How do you grip a surface that water already suits well? This site on a secondary thiamine-phosphate synthase enzyme from unclassified Methanomassiliicoccales is mostly loop, rich in acidic and amide side chains, with few large hydrophobic groups. Any polar group a binder buries needs a partner to replace the water it loses.

Target sequence: MAVHRALRTIHTKGEGDMTDLTDWVAEEIRRSGIVQGVACIMARHTTVAVVIMENEAGLQTDLRDSFERVYPKGIEYQHNTKWGDGNGHSHVRATSLGQTLSLTFDNGAPDLGTWQQIVLIEMDGHGRDRQIVLQLVGD

Starting minibinder, 68 residues: HPAAPDENDLRMIRRLIARIARRSALVRRIRASGDDSPEARRNRAELERQIADDADGLRFLLRRFFGV

Backbone model:
Amino acid sequence: MAVHRALRTIHTKGEGDMTDLTDWVAEEIRRSGIVQGVACIMARHTTVAVVIMENEAGLQTDLRDSFERVYPKGIEYQHNTKWGDGNGHSHVRATSLGQTLSLTFDNGAPDLGTWQQIVLIEMDGHGRDRQIVLQLVGD
Amino acid sequence: HPAAPDENDLRMIRRLIARIARRSALVRRIRASGDDSPEARRNRAELERQIADDADGLRFLLRRFFGV
Repeated sequence: MAVHRALRTIHTKGEGDMTDLTDWVAEEIRRSGIVQGVACIMARHTTVAVVIMENEAGLQTDLRDSFERVYPKGIEYQHNTKWGDGNGHSHVRATSLGQTLSLTFDNGAPDLGTWQQIVLIEMDGHGRDRQIVLQLVGD
Repeated sequence: HPAAPDENDLRMIRRLIARIARRSALVRRIRASGDDSPEARRNRAELERQIADDADGLRFLLRRFFGV
């Protein structure tokens, strides 16, 4: 059983920005020499999410619209009453999806279906440097 | 009437082409190795299924965007 750890810093462009991590994860699995196991992706921030989705422009639009519909910016959030940054919607959106994702891999490649990509979603209103950890465990 | 692909669509096509090629090469290497264990047979069969799924997806995208 081996462990491989990688770190990546991504500069996001702001609210709803979606970064495709698929090629990076695939490359780190190849670089590790681990043939099969589990990969964990951890975004070390409260206002981003990591998901598996079809990374297609129409779905990106539909997701952005759903975030506003379900967790609108223009309502009161208790998080904002103490903290002056006005981003309660960002925290709720990100927390509802989660900042960590696990997936299996085999034959030195991620077990992704034909239509699946690994995507980081920025929920905060400004672009930021985001630290993403990838850790692999397997054989 | 085919839709126009965007950069994400083109990236998906390129990824499918590359993944089909990589997995096809793995199948060839397993066959050339002479390893006929149950594990090697299962691995080869799974790779072939994955290749077929990706080939179906690629054909769908090519038809959708290029009319072929």

All structures and binding outcomes here are computed estimates, and none has been checked by experiment. The binder meets the target with two helices. Each design makes script-chosen swaps in the best binder so far, which I call the template.

## Design 1: p.Arg15Gln

Binder Arg15, on helix 1, starts out forming salt bridges with target Asp20 and Asp23. With glutamine there, the modelled interaction gets stronger, and this becomes the template.

Gln15 hydrogen-bonds to the same aspartates. Binder Asn8, Arg11 and Arg19 gain contacts with target Gln60, Asp20 and the Gly113 backbone respectively, while binder Leu16 and Phe60 lose packing. The shorter side chain may let the helix settle differently, which would explain why giving up salt bridges pays.

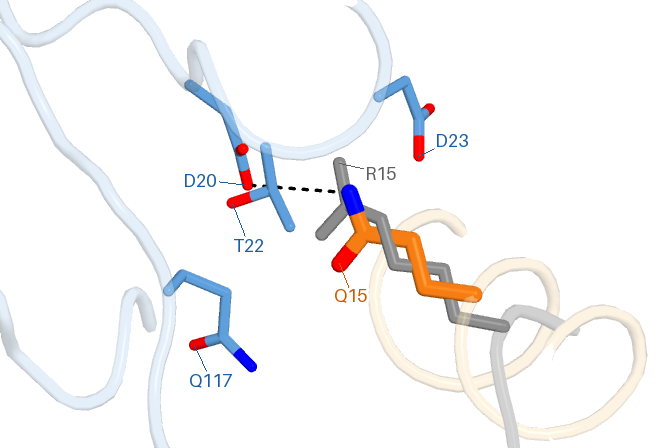
The p.Arg15Gln swap near target Asp20 and Asp23, with the old side chain gray, the new one orange and target residues blue. Throughout, dashed lines are the polar contacts of just the one model drawn; the text follows the consensus of the predictions, so the two can differ.

## Design 2: p.Leu16Tyr and p.Asp54Ile

Both binder positions face target Thr114: Leu16 grazes it from helix 1, and Asp54 hydrogen-bonds to it from helix 2. The modelled interface deteriorates sharply, so the template stays.

No reliable binding arrangement emerges. Isoleucine cannot make aspartate's hydrogen bond, and tyrosine may crowd the loop, but either swap could be responsible.

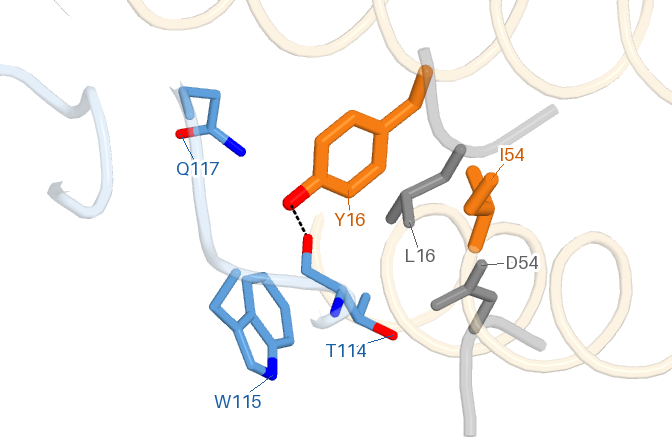
The p.Leu16Tyr and p.Asp54Ile swaps beside target Thr114, Trp115 and Gln117.

## Design 3: p.Asn8Ala

Early in helix 1, binder Asn8 hydrogen-bonds to target Gln60. The alanine version is less likely to bind, by the model, and is dropped.

Its placement on the target is uncertain. A methyl group cannot hydrogen-bond, so the swap plausibly loosens this end of the helix.

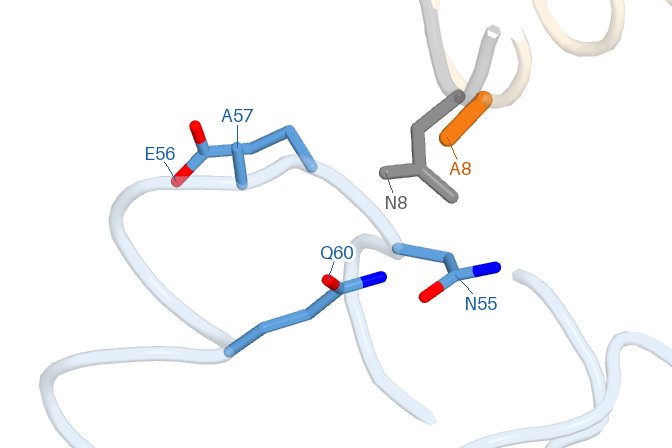
The p.Asn8Ala swap near target Glu56 and Gln60.

## Design 4: p.Leu61Tyr

Binder Leu61, late in helix 2, rests against target Trp115. Tyrosine makes the modelled interaction much weaker, and leucine stays.

The model cannot settle on a bound position. My inference is that the space beside the indole suits leucine but not a longer, rigid ring with a polar tip.

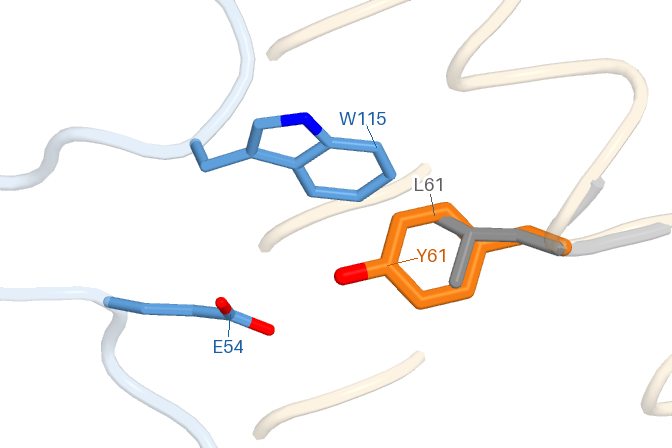
The p.Leu61Tyr swap beside target Glu54 and Trp115.

## Design 5: p.Arg22His

On helix 1, binder Arg22 only brushes target Gly108. The modelled interface improves with histidine, which is carried forward.

His22 hydrogen-bonds to the backbone of target Asn107. Binder Gln15 also gains packing against target Thr22, and binder Arg23 bonds to the target's Pro110 backbone. A compact ring probably meets this loop more easily than a long, flexible arginine.

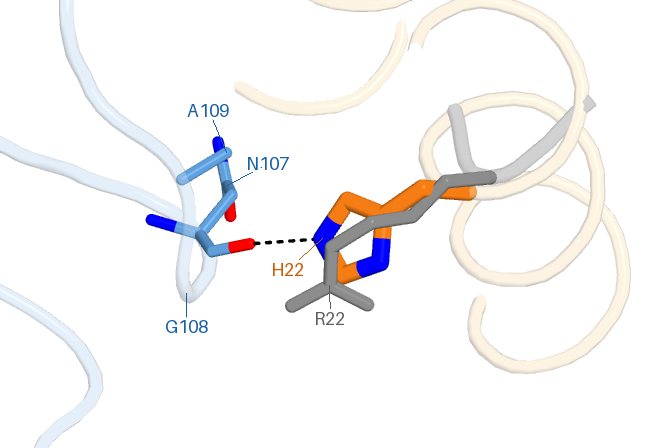
The p.Arg22His swap beside target Asn107, Gly108 and Ala109.

## Design 6: p.Met12Gln and p.Arg28Ala

In helix 1, binder Met12 lies against target Gln117, while binder Arg28 has no lasting target contact. Together the swaps give a weaker modelled interaction, and neither is kept.

Gln12 merely skims Gln117 and nearby target residues, and Ala28 stays unengaged. Lost methionine packing is the simplest explanation, though removing a positive charge against an acidic site could also matter.

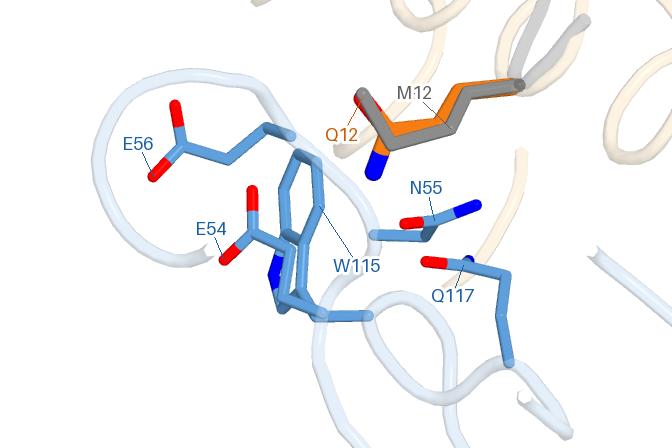
The p.Met12Gln swap near target Glu56, Trp115 and Gln117.

## Design 7: p.Gln50Leu

Binder Gln50, on helix 2, makes glancing contact with target Asp111. With leucine the modelled interface deteriorates, leaving the template as it is.

Leu50 finds no stable partner, and binder Arg19 loses its hydrogen bond to the target's Leu112 backbone. A hydrocarbon offers little to an aspartate, and the swap may also unsettle nearby polar contacts.

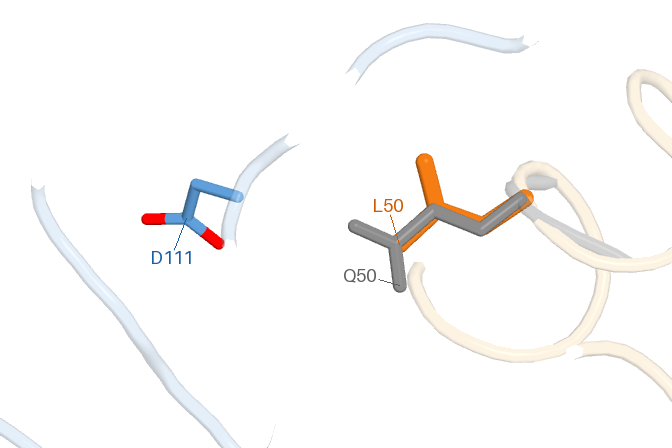
The p.Gln50Leu swap near target Asp111.

## Design 8: p.Leu16Tyr and p.Arg19Asn

Binder Leu16 lightly contacts target Thr114, and a turn along helix 1, Arg19 hydrogen-bonds to the backbone of target Leu112 and Gly113. By the model, this design is far less likely to bind, and it is discarded.

There is no dependable structure to inspect. Asparagine is probably too short to replace arginine, but Tyr16 also appears in design 2 and may share the blame.

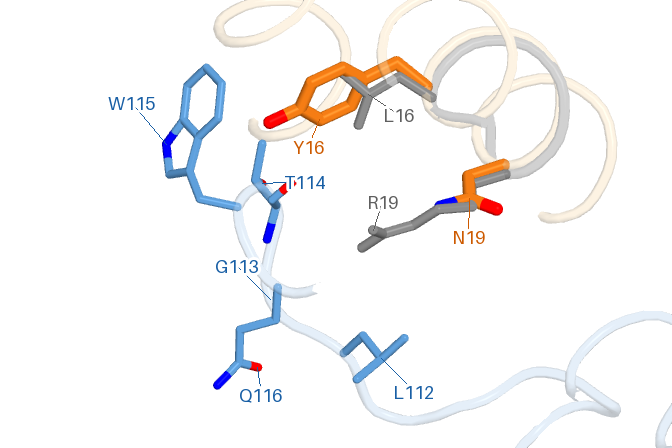
The p.Arg19Asn and p.Leu16Tyr variant laid onto the earlier design's pose, near target Leu112, Gly113 and Thr114.

## Design 9: p.Arg19Leu and p.Asp53His

Binder Arg19, which holds the target's loop backbone, now changes along with helix 2's Asp53, which grazes target Thr114. The modelled interaction gets much weaker, and the template stands.

The binder has no convincing placement. Leucine's side chain cannot donate hydrogen bonds to backbone carbonyls, a likely cause, although the histidine's effect is not isolated.

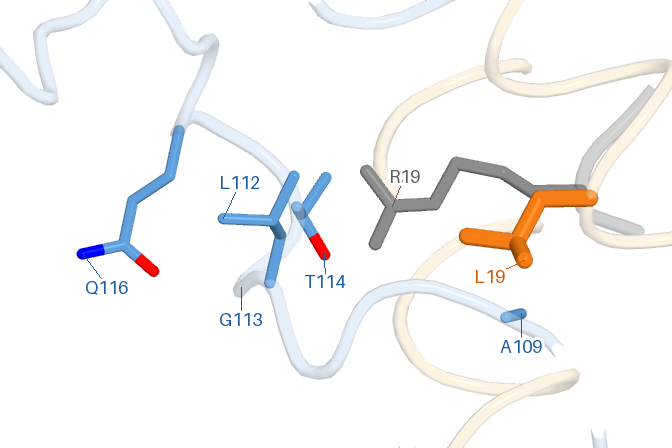
The p.Arg19Leu swap beside target Leu112 and Gly113.

## Design 10: p.Arg19Gln and p.Arg23Lys

These helix 1 arginines both bond to target backbone, Arg19 at Leu112 and Gly113, and Arg23 at Pro110. The modelled interface deteriorates badly, so both are retained.

Again the bound position is unresolved. Glutamine and lysine can donate hydrogen bonds, so arginine's reach and broad guanidinium group may matter at one or both positions.

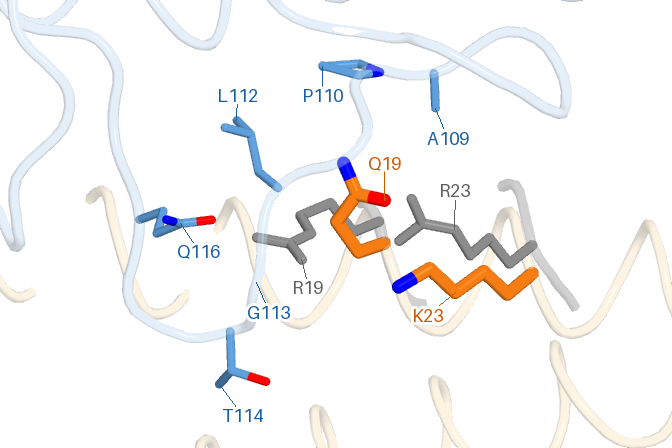
The p.Arg19Gln and p.Arg23Lys swaps along target Pro110, Leu112 and Gly113.

## Design 11: p.Gln15Met and p.Leu47Lys

Binder Gln15 sits against target Thr22 and Asp23, hydrogen-bonding to the latter, while helix 2's Leu47 leans on target Asn107. The result is much less likely to bind, by the model, and is set aside.

No trustworthy complex is predicted. Methionine gives up the amide's hydrogen bond, and lysine puts a charge into a packing position; either could be costly.

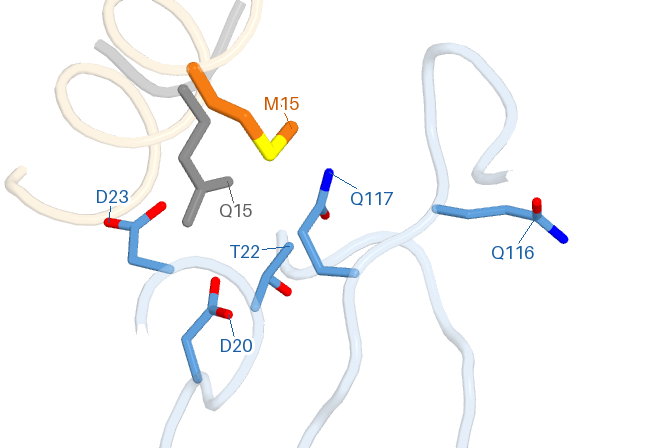
The p.Gln15Met swap near target Asp20, Thr22 and Asp23.

## Design 12: p.Asn8Ser

Binder Asn8, the hydrogen-bond partner of target Gln60, becomes serine. The modelled interaction gets weaker, so asparagine remains.

Ser8 still bonds to Gln60, so the contacts don't explain the loss. Since alanine also loses, asparagine's size or geometry may count.

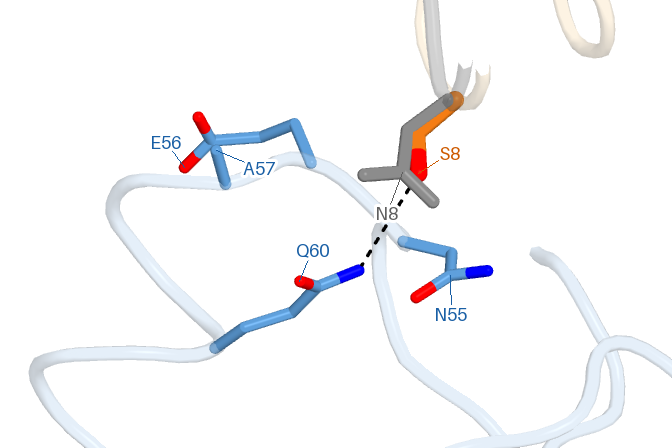
The p.Asn8Ser swap near target Ala57 and Gln60.

## Design 13: p.Leu26Ile and p.Phe60Tyr

Binder Leu26 on helix 1 presses against target Asn107, and binder Phe60 on helix 2 against target Trp115. Here the modelled interface improves, and both swaps enter the template.

Ile26 and Tyr60 keep the same partners, leaving no obvious explanation. A subtly better fit is possible, but neither swap can be credited alone.

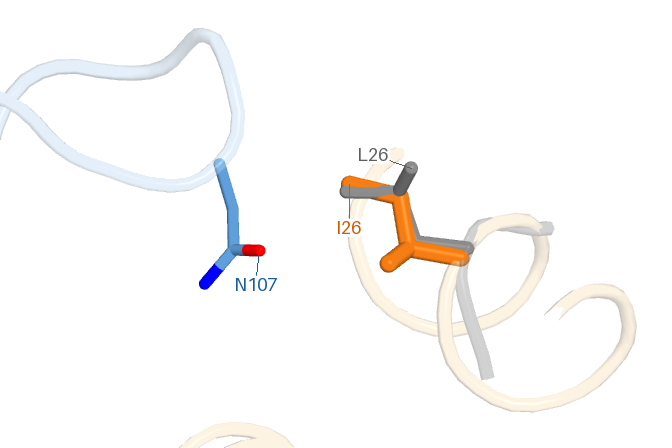
The p.Leu26Ile swap beside target Asn107.

## Design 14: p.Ala3Pro and p.Glu46Arg

Neither Ala3, in the binder's opening loop, nor Glu46, on helix 2, consistently touches the target. The pair makes the binder more likely to bind, by the model, and is adopted.

Arg46 forms a salt bridge with target Asp106, while Pro3 remains without a partner. Reversing a charge near an aspartate is the likelier reason, though proline could contribute.

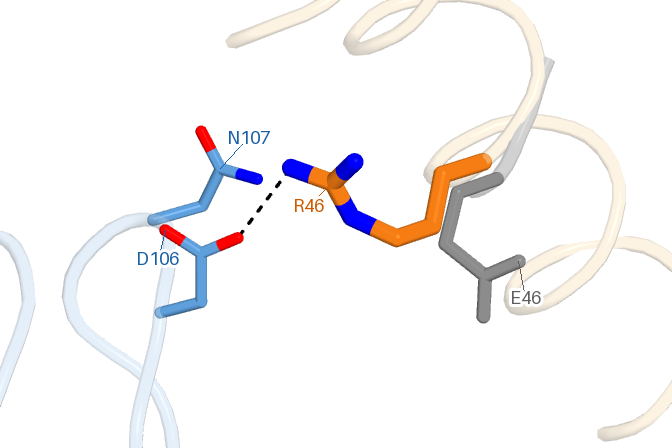
The p.Glu46Arg swap near target Asp106 and Asn107.

## Design 15: p.Leu47Gly

This swap removes the binder's Leu47 side chain, which rests on target Asn107. A weaker modelled interaction follows, and leucine is kept.

Gly47 hardly reaches Asn107. Binder His22 shifts to target Arg30 and the Gly108 backbone, binder Asn43 bonds to Asn107 through its backbone instead, and binder Arg19 releases target Leu112. Leucine seems to keep this network in register, and glycine may also loosen the helix.

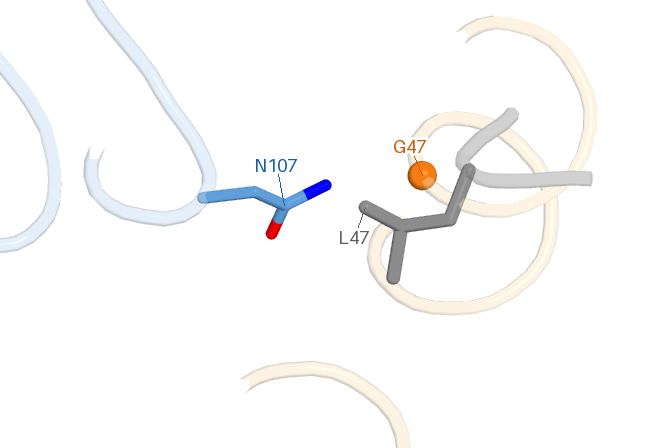
The p.Leu47Gly swap beside target Asn107.

## Design 16: p.Arg44Lys

Binder Arg44, on helix 2, has no persistent target partner. The modelled interface is essentially unchanged, and the template keeps arginine.

Lys44 has no partner either, and preserving the charge at an unengaged position presumably alters little.

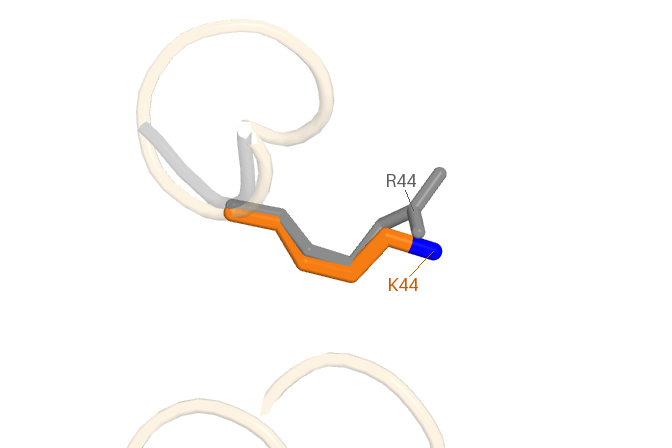
The p.Arg44Lys swap, with no target residue close enough to draw.

## What this target wants

The best binder overall is design 14, carrying p.Ala3Pro, p.Arg15Gln, p.Arg22His, p.Leu26Ile, p.Glu46Arg and p.Phe60Tyr. Its modelled interaction is far stronger than the starting binder's, and its interface is predicted with confidence.

Final sequence: HPPAPDENDLRMIRQLIARIAHRSAIVRRIRASGDDSPEARRNRARLERQIADDADGLRYLLRRFFGV

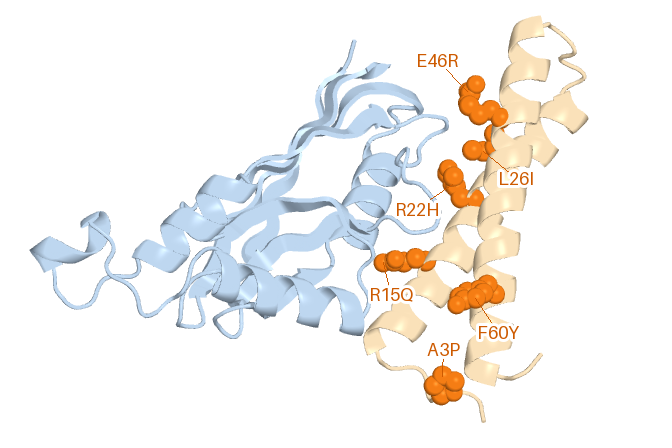
The final complex, with the target pale blue, the binder pale orange and side chains that differ from the start as orange spheres.

The predictions favor a binder that hydrogen-bonds to the target's loop backbone: binder Arg19 to Leu112 and Gly113, His22 to Asn107, and Arg23 to Pro110. Every design replacing Arg19 fares far worse, although each carries a second swap.

They also favor well-matched polar side chains: amides at binder positions 8 and 15 for target Gln60 and Asp23, and probably arginine at 46 for target Asp106. Binder Asn43 and Asp54 add hydrogen bonds to target Asn107 and Thr114. Opposite charge is not automatically best, since glutamine beats arginine at position 15.

Packing completes the modelled interface, with binder Ile26 and Leu47 against target Asn107, binder Met12 against target Glu56 and Gln117, and binder Tyr60 and Leu61 against target Trp115.

On the binder, the predictions argue against shrinking Asn8, stripping Leu47, or putting leucine at 50 or tyrosine at 61. Less directly, they discourage tyrosine at 16 and any of the tested replacements for Arg19.